# Nanobody substitutions against a Pseudonocardia glyoxalase

The target was a glyoxalase from Pseudonocardia: MSGIRRVAGAILAVADQDRMLDFFGRLGFETVTDAEMWPGARWVEVRPPGAETSVVLSAAKDFGRDPDQGYPMTFATDDVAAFAAEARAAGVEVSEPTTEGWGTFVNVTDPEGRQLLVAERT

The starting binder was a nanobody, numbered sequentially along its chain: EVQLVESGGRLVRTGGSLRLSCAASGSTSGITLMGWFRQAPGKEREVVALIALRSGFTWHADFVKGRFTISRDNAKNTVYLQMNSLKPEDTAVYYCAAYDNAAKKKYWGQGTQVTVSS

All structures and binding outcomes described here were computational predictions, and none was measured in an experiment.

## R to S at position 54 and A to G at position 98

The first candidate combined R to S at position 54 with A to G at position 98, and predicted binding was essentially unchanged. In CDR2, R54 had rested against target V32, near the like charge of target R47; serine instead hydrogen-bonded to target E45. In CDR3, glycine lost a marginal contact with target M37. The starting sequence remained the working design.

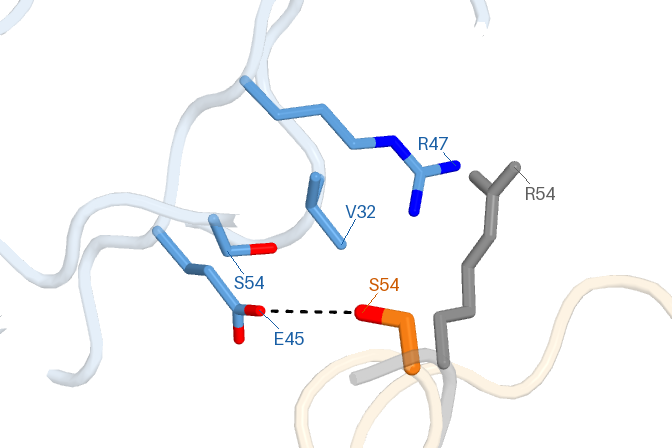
R to S at position 54 is shown with the old side chain in gray, the new one in orange, and target V32, E45 and R47 in blue. Here and below, any dashes link polar atoms that lie close in one sampled model; some don't hold up in repeat predictions, and the text doesn't count them.

## S to K at position 55 and K to R at position 106

Together, S to K at position 55 and K to R at position 106 were predicted to impair binding severely and were discarded. Binder S55 had hydrogen-bonded to target E45, while K106 had bonded to the backbone of target E36 and touched M37. The candidate could not be placed reliably on the target, so no new contacts were available to explain the loss.

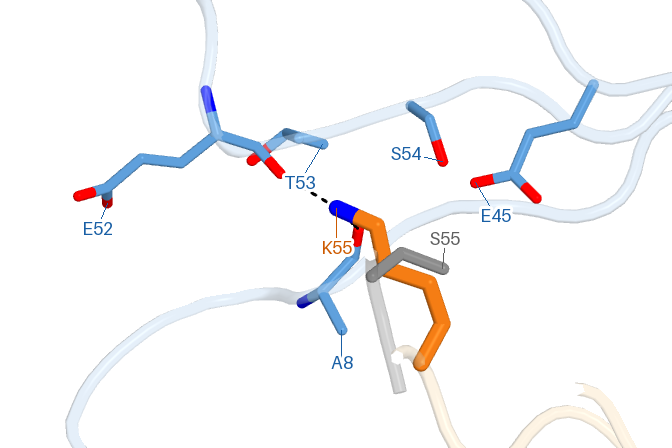
S to K at position 55 is shown with target A8, E45, E52, T53 and S54.

## T to S at position 32 and A to K at position 103

A candidate with T to S at position 32 and A to K at position 103 matched the working design in silico. The CDR1 serine kept threonine's hydrogen bond to target T33 and added one to the backbone of target V32. Binder position 103 made no persistent contact with either side chain. Neither substitution was kept.

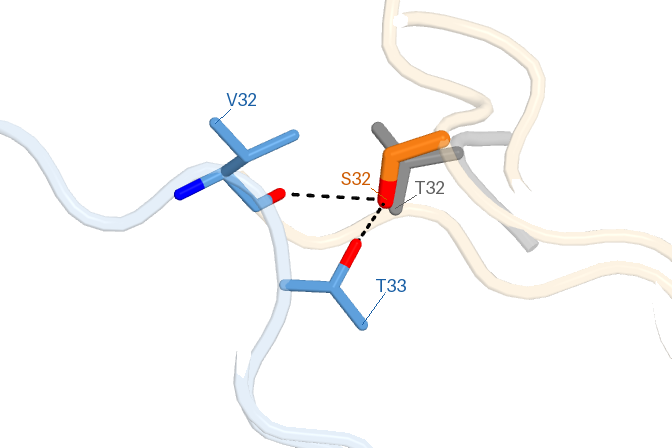
T to S at position 32 is shown beside target V32 and T33.

## S to R at position 55 and Y to R at position 99

With S to R at position 55 and Y to R at position 99, the nanobody was expected to be a much weaker binder, and the pair was dropped. Binder Y99 had lain against target D34, A35 and M37 and bonded to the D34 backbone. No dependable complex emerged. Both candidates with a long, basic residue at position 55 had fared badly, suggesting limited room beside target E45 despite the complementary charge, although neither isolated that substitution.

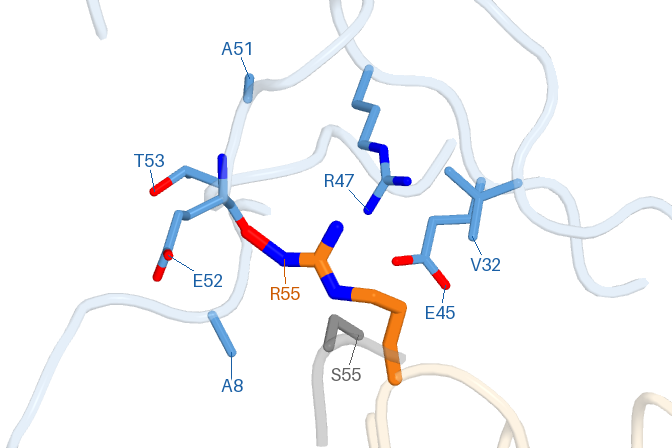
S to R at position 55 is shown with target residues including V32, E45 and R47.

## R to L at position 54, F to L at position 57 and K to R at position 106

Combining R to L at position 54, F to L at position 57 and K to R at position 106 left predicted binding about the same, and the working design stood. Binder L54 still met target V32, while L57 kept target G9, W43 and V56 but lost A10 and I11. Binder R106 added a hydrogen bond to the backbone of target M37. Its tolerance here pointed to K55 as the likelier cause of the second candidate's decline.

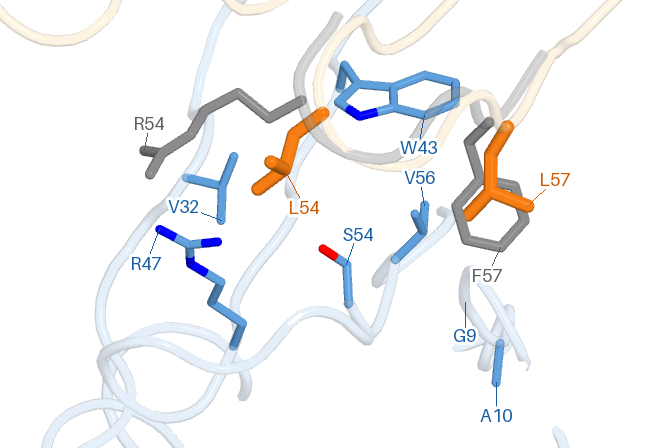
F to L at position 57 and R to L at position 54 are shown with target G9, V32, W43, R47 and V56.

## F to I at position 57

On its own, F to I at position 57 was predicted to improve binding, and it entered the working design. Isoleucine retained target G9, I11, W43 and V56, giving up only A10. A compact, branched side chain may have fitted this hydrophobic patch on the target's strands better than the ring, and unlike leucine it still reached I11.

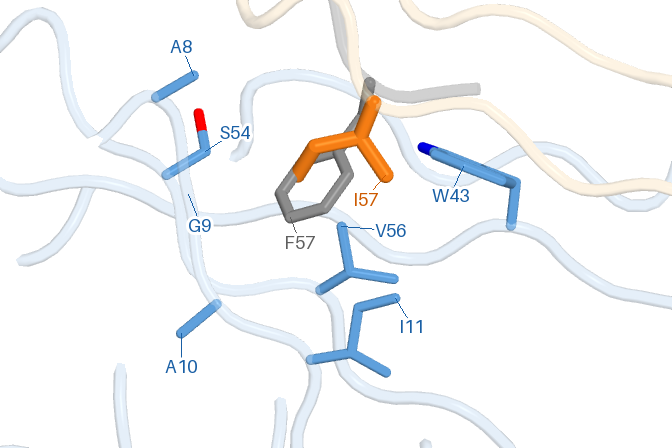
F to I at position 57 is shown among target G9, A10, I11, W43 and V56.

## A to R at position 52 and N to S at position 101

The candidate carrying A to R at position 52 and N to S at position 101 greatly underperformed in silico and was set aside. Binder A52 had sat against target W43, while N101 had touched target V32 and T33 and bonded to the backbone of V32 and D34. The new binding geometry was uncertain. Arginine was plausibly too bulky for alanine's space, but the two effects were not separated.

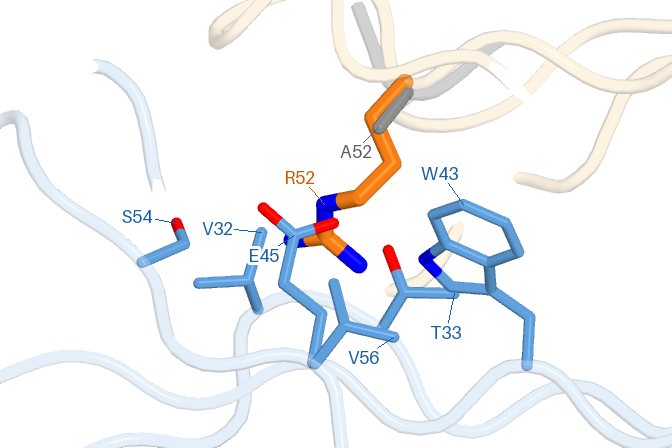
A to R at position 52 is shown, with the candidate overlaid on the earlier design's pose, near target T33, W43 and E45.

## R to F at position 54 and Y to F at position 99

Predicted binding held steady after R to F at position 54 and Y to F at position 99, and neither was adopted. Binder F54 removed the like charge near target R47 and spread across V32, R47, E52, T53 and S54 of the target. Binder F99 lost the hydrogen bond to the target D34 backbone but still covered T33, D34, A35 and M37, suggesting that the ring mattered more than the hydroxyl.

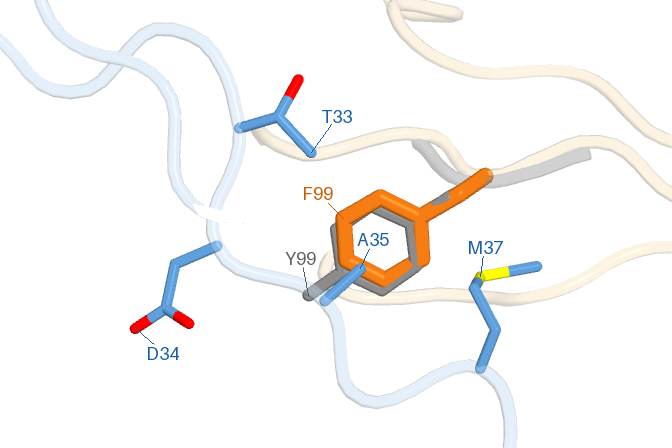
Y to F at position 99 is shown against target T33, D34, A35 and M37.

## L to V at position 33

Substituting L to V at position 33 was predicted to weaken binding sharply, so leucine stayed. This CDR1 residue had bridged target T33, M37 and W43, and with valine the nanobody had no trustworthy placement. The shorter side chain probably could not span those residues, although it was also hydrophobic.

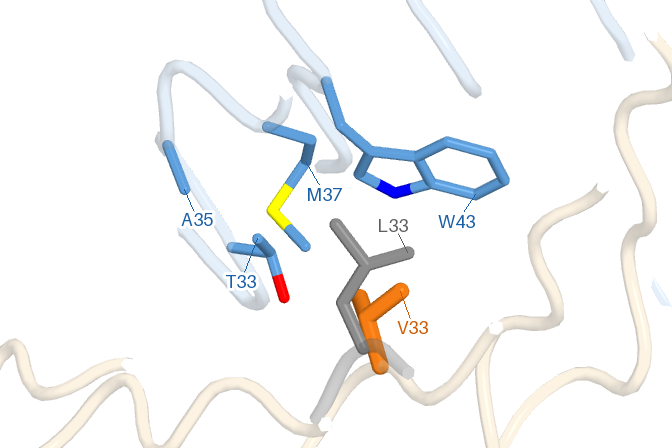
L to V at position 33 is shown with target T33, A35, M37 and W43.

## A to S at position 98 and Y to I at position 99

A far weaker binder was expected from A to S at position 98 with Y to I at position 99, and both were rejected. Binder S98 made no lasting contact, and I99 kept only target M37 from the stretch that tyrosine had covered. Binder L50 gained target M37, but N101 and K106 stopped packing against target V32 and M37, respectively. Losing the flat ring may have loosened CDR3 more widely.

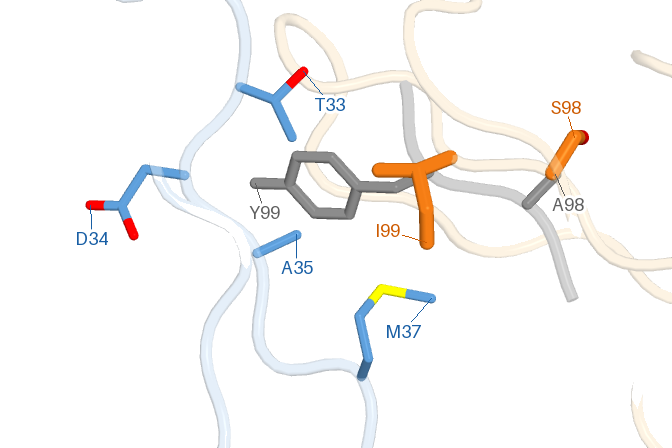
Y to I at position 99 and A to S at position 98 are shown with target T33, D34, A35 and M37.

## W to I at position 59

The substitution of W to I at position 59 made little difference in silico, leaving the working design as it was. Isoleucine kept target W43 and F63 and added I11. Binder V47 reached target F63, and binder D62 formed a backbone hydrogen bond with F63 and touched target G64. These gains may have been offset as binder T32 and L33 lost target T33, and S55 lost its bond to target E45.

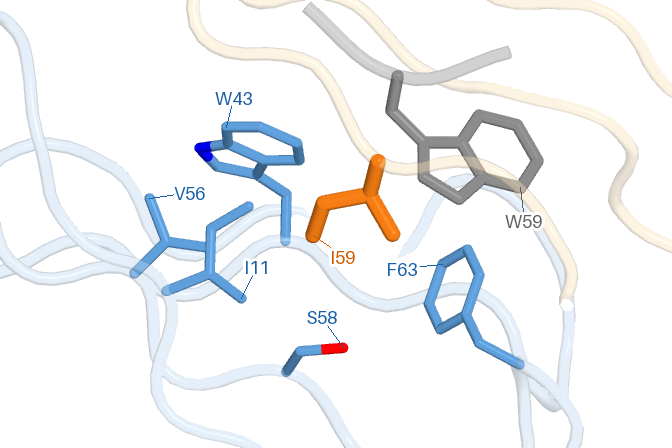
W to I at position 59 is shown among target I11, W43, V56 and F63.

## L to F at position 50, R to S at position 54 and I to W at position 57

Introducing L to F at position 50, R to S at position 54 and I to W at position 57 was predicted to impair binding greatly, and none was retained. Binder F50 touched target W38 as well as W43, and the new serine again bonded to target E45. Binder W57 held target I11 and W43 but lost G9 and V56. Tryptophan may have been too large for that patch, though F50 could also have contributed.

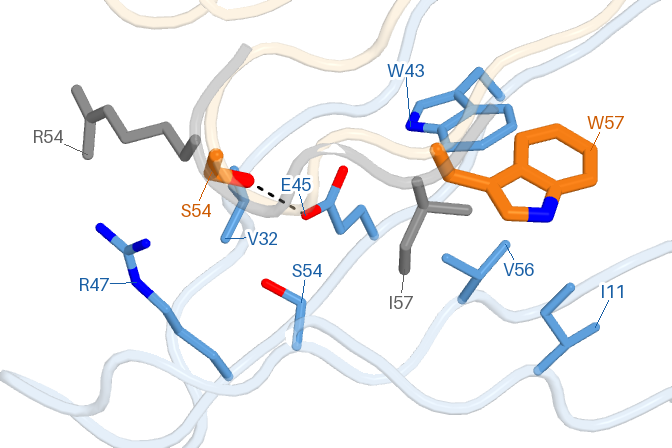
I to W at position 57 and R to S at position 54 are shown with target I11, W43, E45, R47 and V56.

## Y to R at position 99

Tested alone, Y to R at position 99 underperformed by a wide margin in silico and was dropped. Arginine preserved the hydrogen bond to the target D34 backbone but packed only against A35. Together with the phenylalanine and isoleucine candidates, this implied that broad aromatic coverage counted for more than the bond.

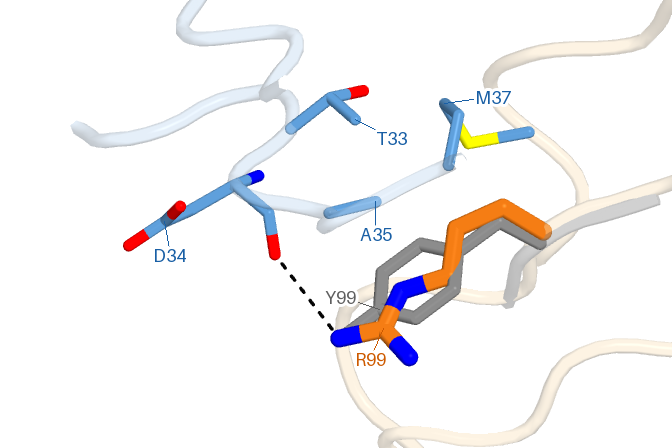
Y to R at position 99 is shown beside target T33, D34, A35 and M37.

## A to S at position 52 and R to I at position 54

The candidate with A to S at position 52 and R to I at position 54 was expected to be a stronger binder and became the working design. Binder S52 stayed against target W43 while its hydroxyl gained a hydrogen bond to target E45. Binder I54 packed against target V32 and removed the positive charge near target R47. Earlier candidates had removed that charge without benefit, so the new bond or isoleucine's shape may have mattered, but neither was isolated.

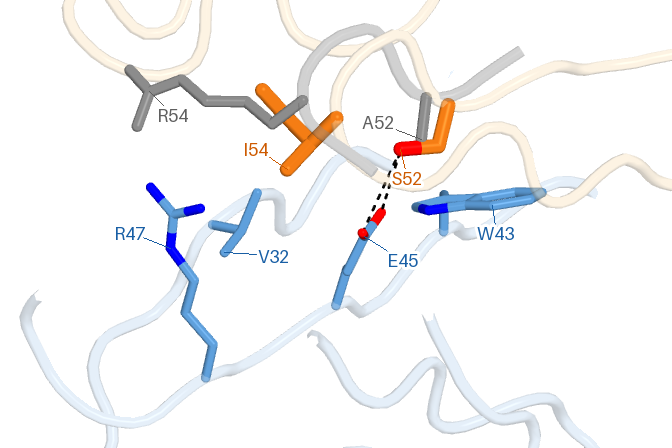
R to I at position 54 and A to S at position 52 are shown with target V32, W43, E45 and R47.

## T to S at position 58, W to I at position 59 and N to S at position 101

Jointly, T to S at position 58, W to I at position 59 and N to S at position 101 outperformed the working design in silico, and all were carried forward. Binder S58, like threonine, only grazed the target. In this background W59 had touched only target F63, whereas I59 also reached I11 and W43. Binder S101 kept the bond to the target V32 backbone and exchanged the one to D34 for one to T33, while binder Y99 lost target T33 and D34. Since I59 alone had been neutral in an earlier design, the gain could not be assigned to one substitution.

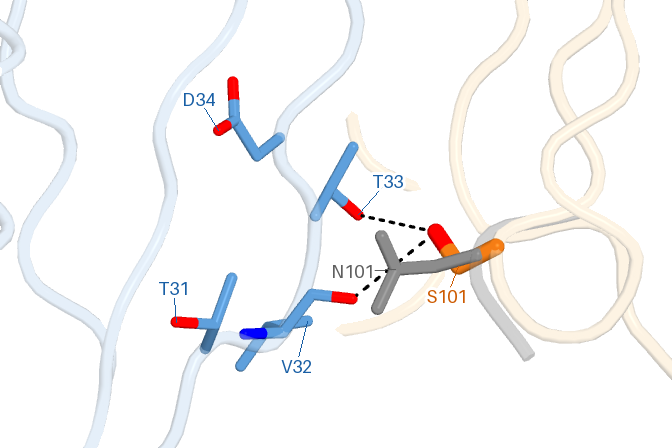
N to S at position 101 is shown alongside target T31, V32, T33 and D34.

## I to N at position 57

A large loss of predicted binding followed I to N at position 57, so isoleucine was retained. Asparagine hydrogen-bonded to target E45 and the G9 backbone and still met W43 and V56, but lost I11. Binder V47, L50 and I59 gained contacts, while binder T32 and R45 lost hydrogen bonds to target T33 and W38, and F37 left target M37. The new bonds probably did not repay the cost of burying a polar amide in a hydrophobic patch.

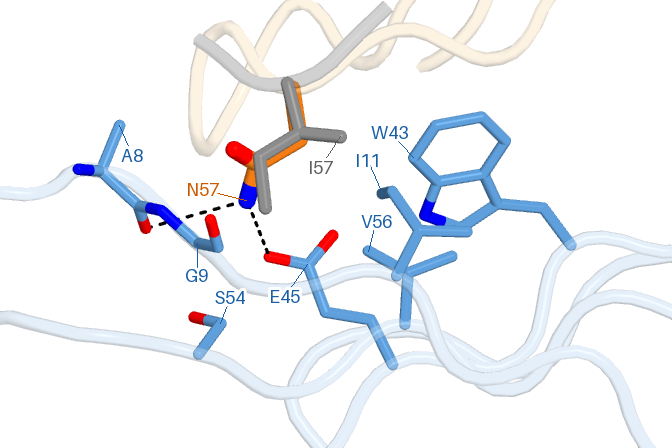
I to N at position 57 is shown among target G9, I11, W43, E45 and V56.

## I to N at position 54

Substituting I to N at position 54 was predicted to impair binding heavily, and the working design was kept. Asparagine lost target V32 and found no stable partner. Binder T32 and L33 also lost target T33, and S101 lost its bond to the target V32 backbone, while binder V47 and D62 gained contacts around target F63. Isoleucine may have anchored this edge of the interface in this background, although a polar serine had been tolerated in the first candidate.

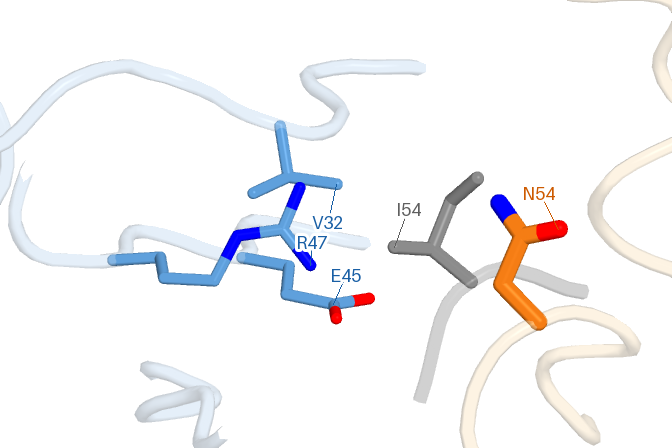
I to N at position 54 is shown near target V32, E45 and R47.

## The final design and what the target favored

The best design overall carried A to S at position 52, R to I at position 54, F to I at position 57, T to S at position 58, W to I at position 59 and N to S at position 101. It was expected to be a much stronger binder than the start, and its interface was modelled with confidence.

Its sequence was: EVQLVESGGRLVRTGGSLRLSCAASGSTSGITLMGWFRQAPGKEREVVALISLISGISIHADFVKGRFTISRDNAKNTVYLQMNSLKPEDTAVYYCAAYDSAAKKKYWGQGTQVTVSS

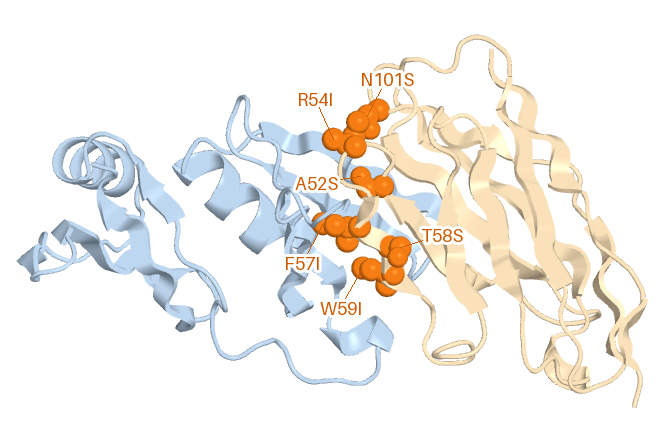
The whole final complex is shown with the target in pale blue, the binder in pale orange and the side chains that differ from the start as orange spheres.

The predictions favored closely fitted hydrophobic side chains over the target's strands. The clearest cases were binder L33 across target T33, M37 and W43, binder I57 on target G9, I11, W43 and V56, and an aromatic ring at binder position 99 over target A35 and M37. Binder I54 on target V32 and I59 on target I11, W43 and F63 extended this surface. Framework residues F37, R45 and W108 met target W38 but were never varied.

Around that core, the favored design used small hydroxyl residues, with binder S52 and S55 bonding to target E45, and binder T32 and S101 to target T33. The predictions argued against shortening binder L33, removing the ring at position 99, or placing asparagine at position 54 or 57. Less directly, because other substitutions accompanied them, they also disfavored tryptophan at position 57 and long basic side chains at positions 52 and 55.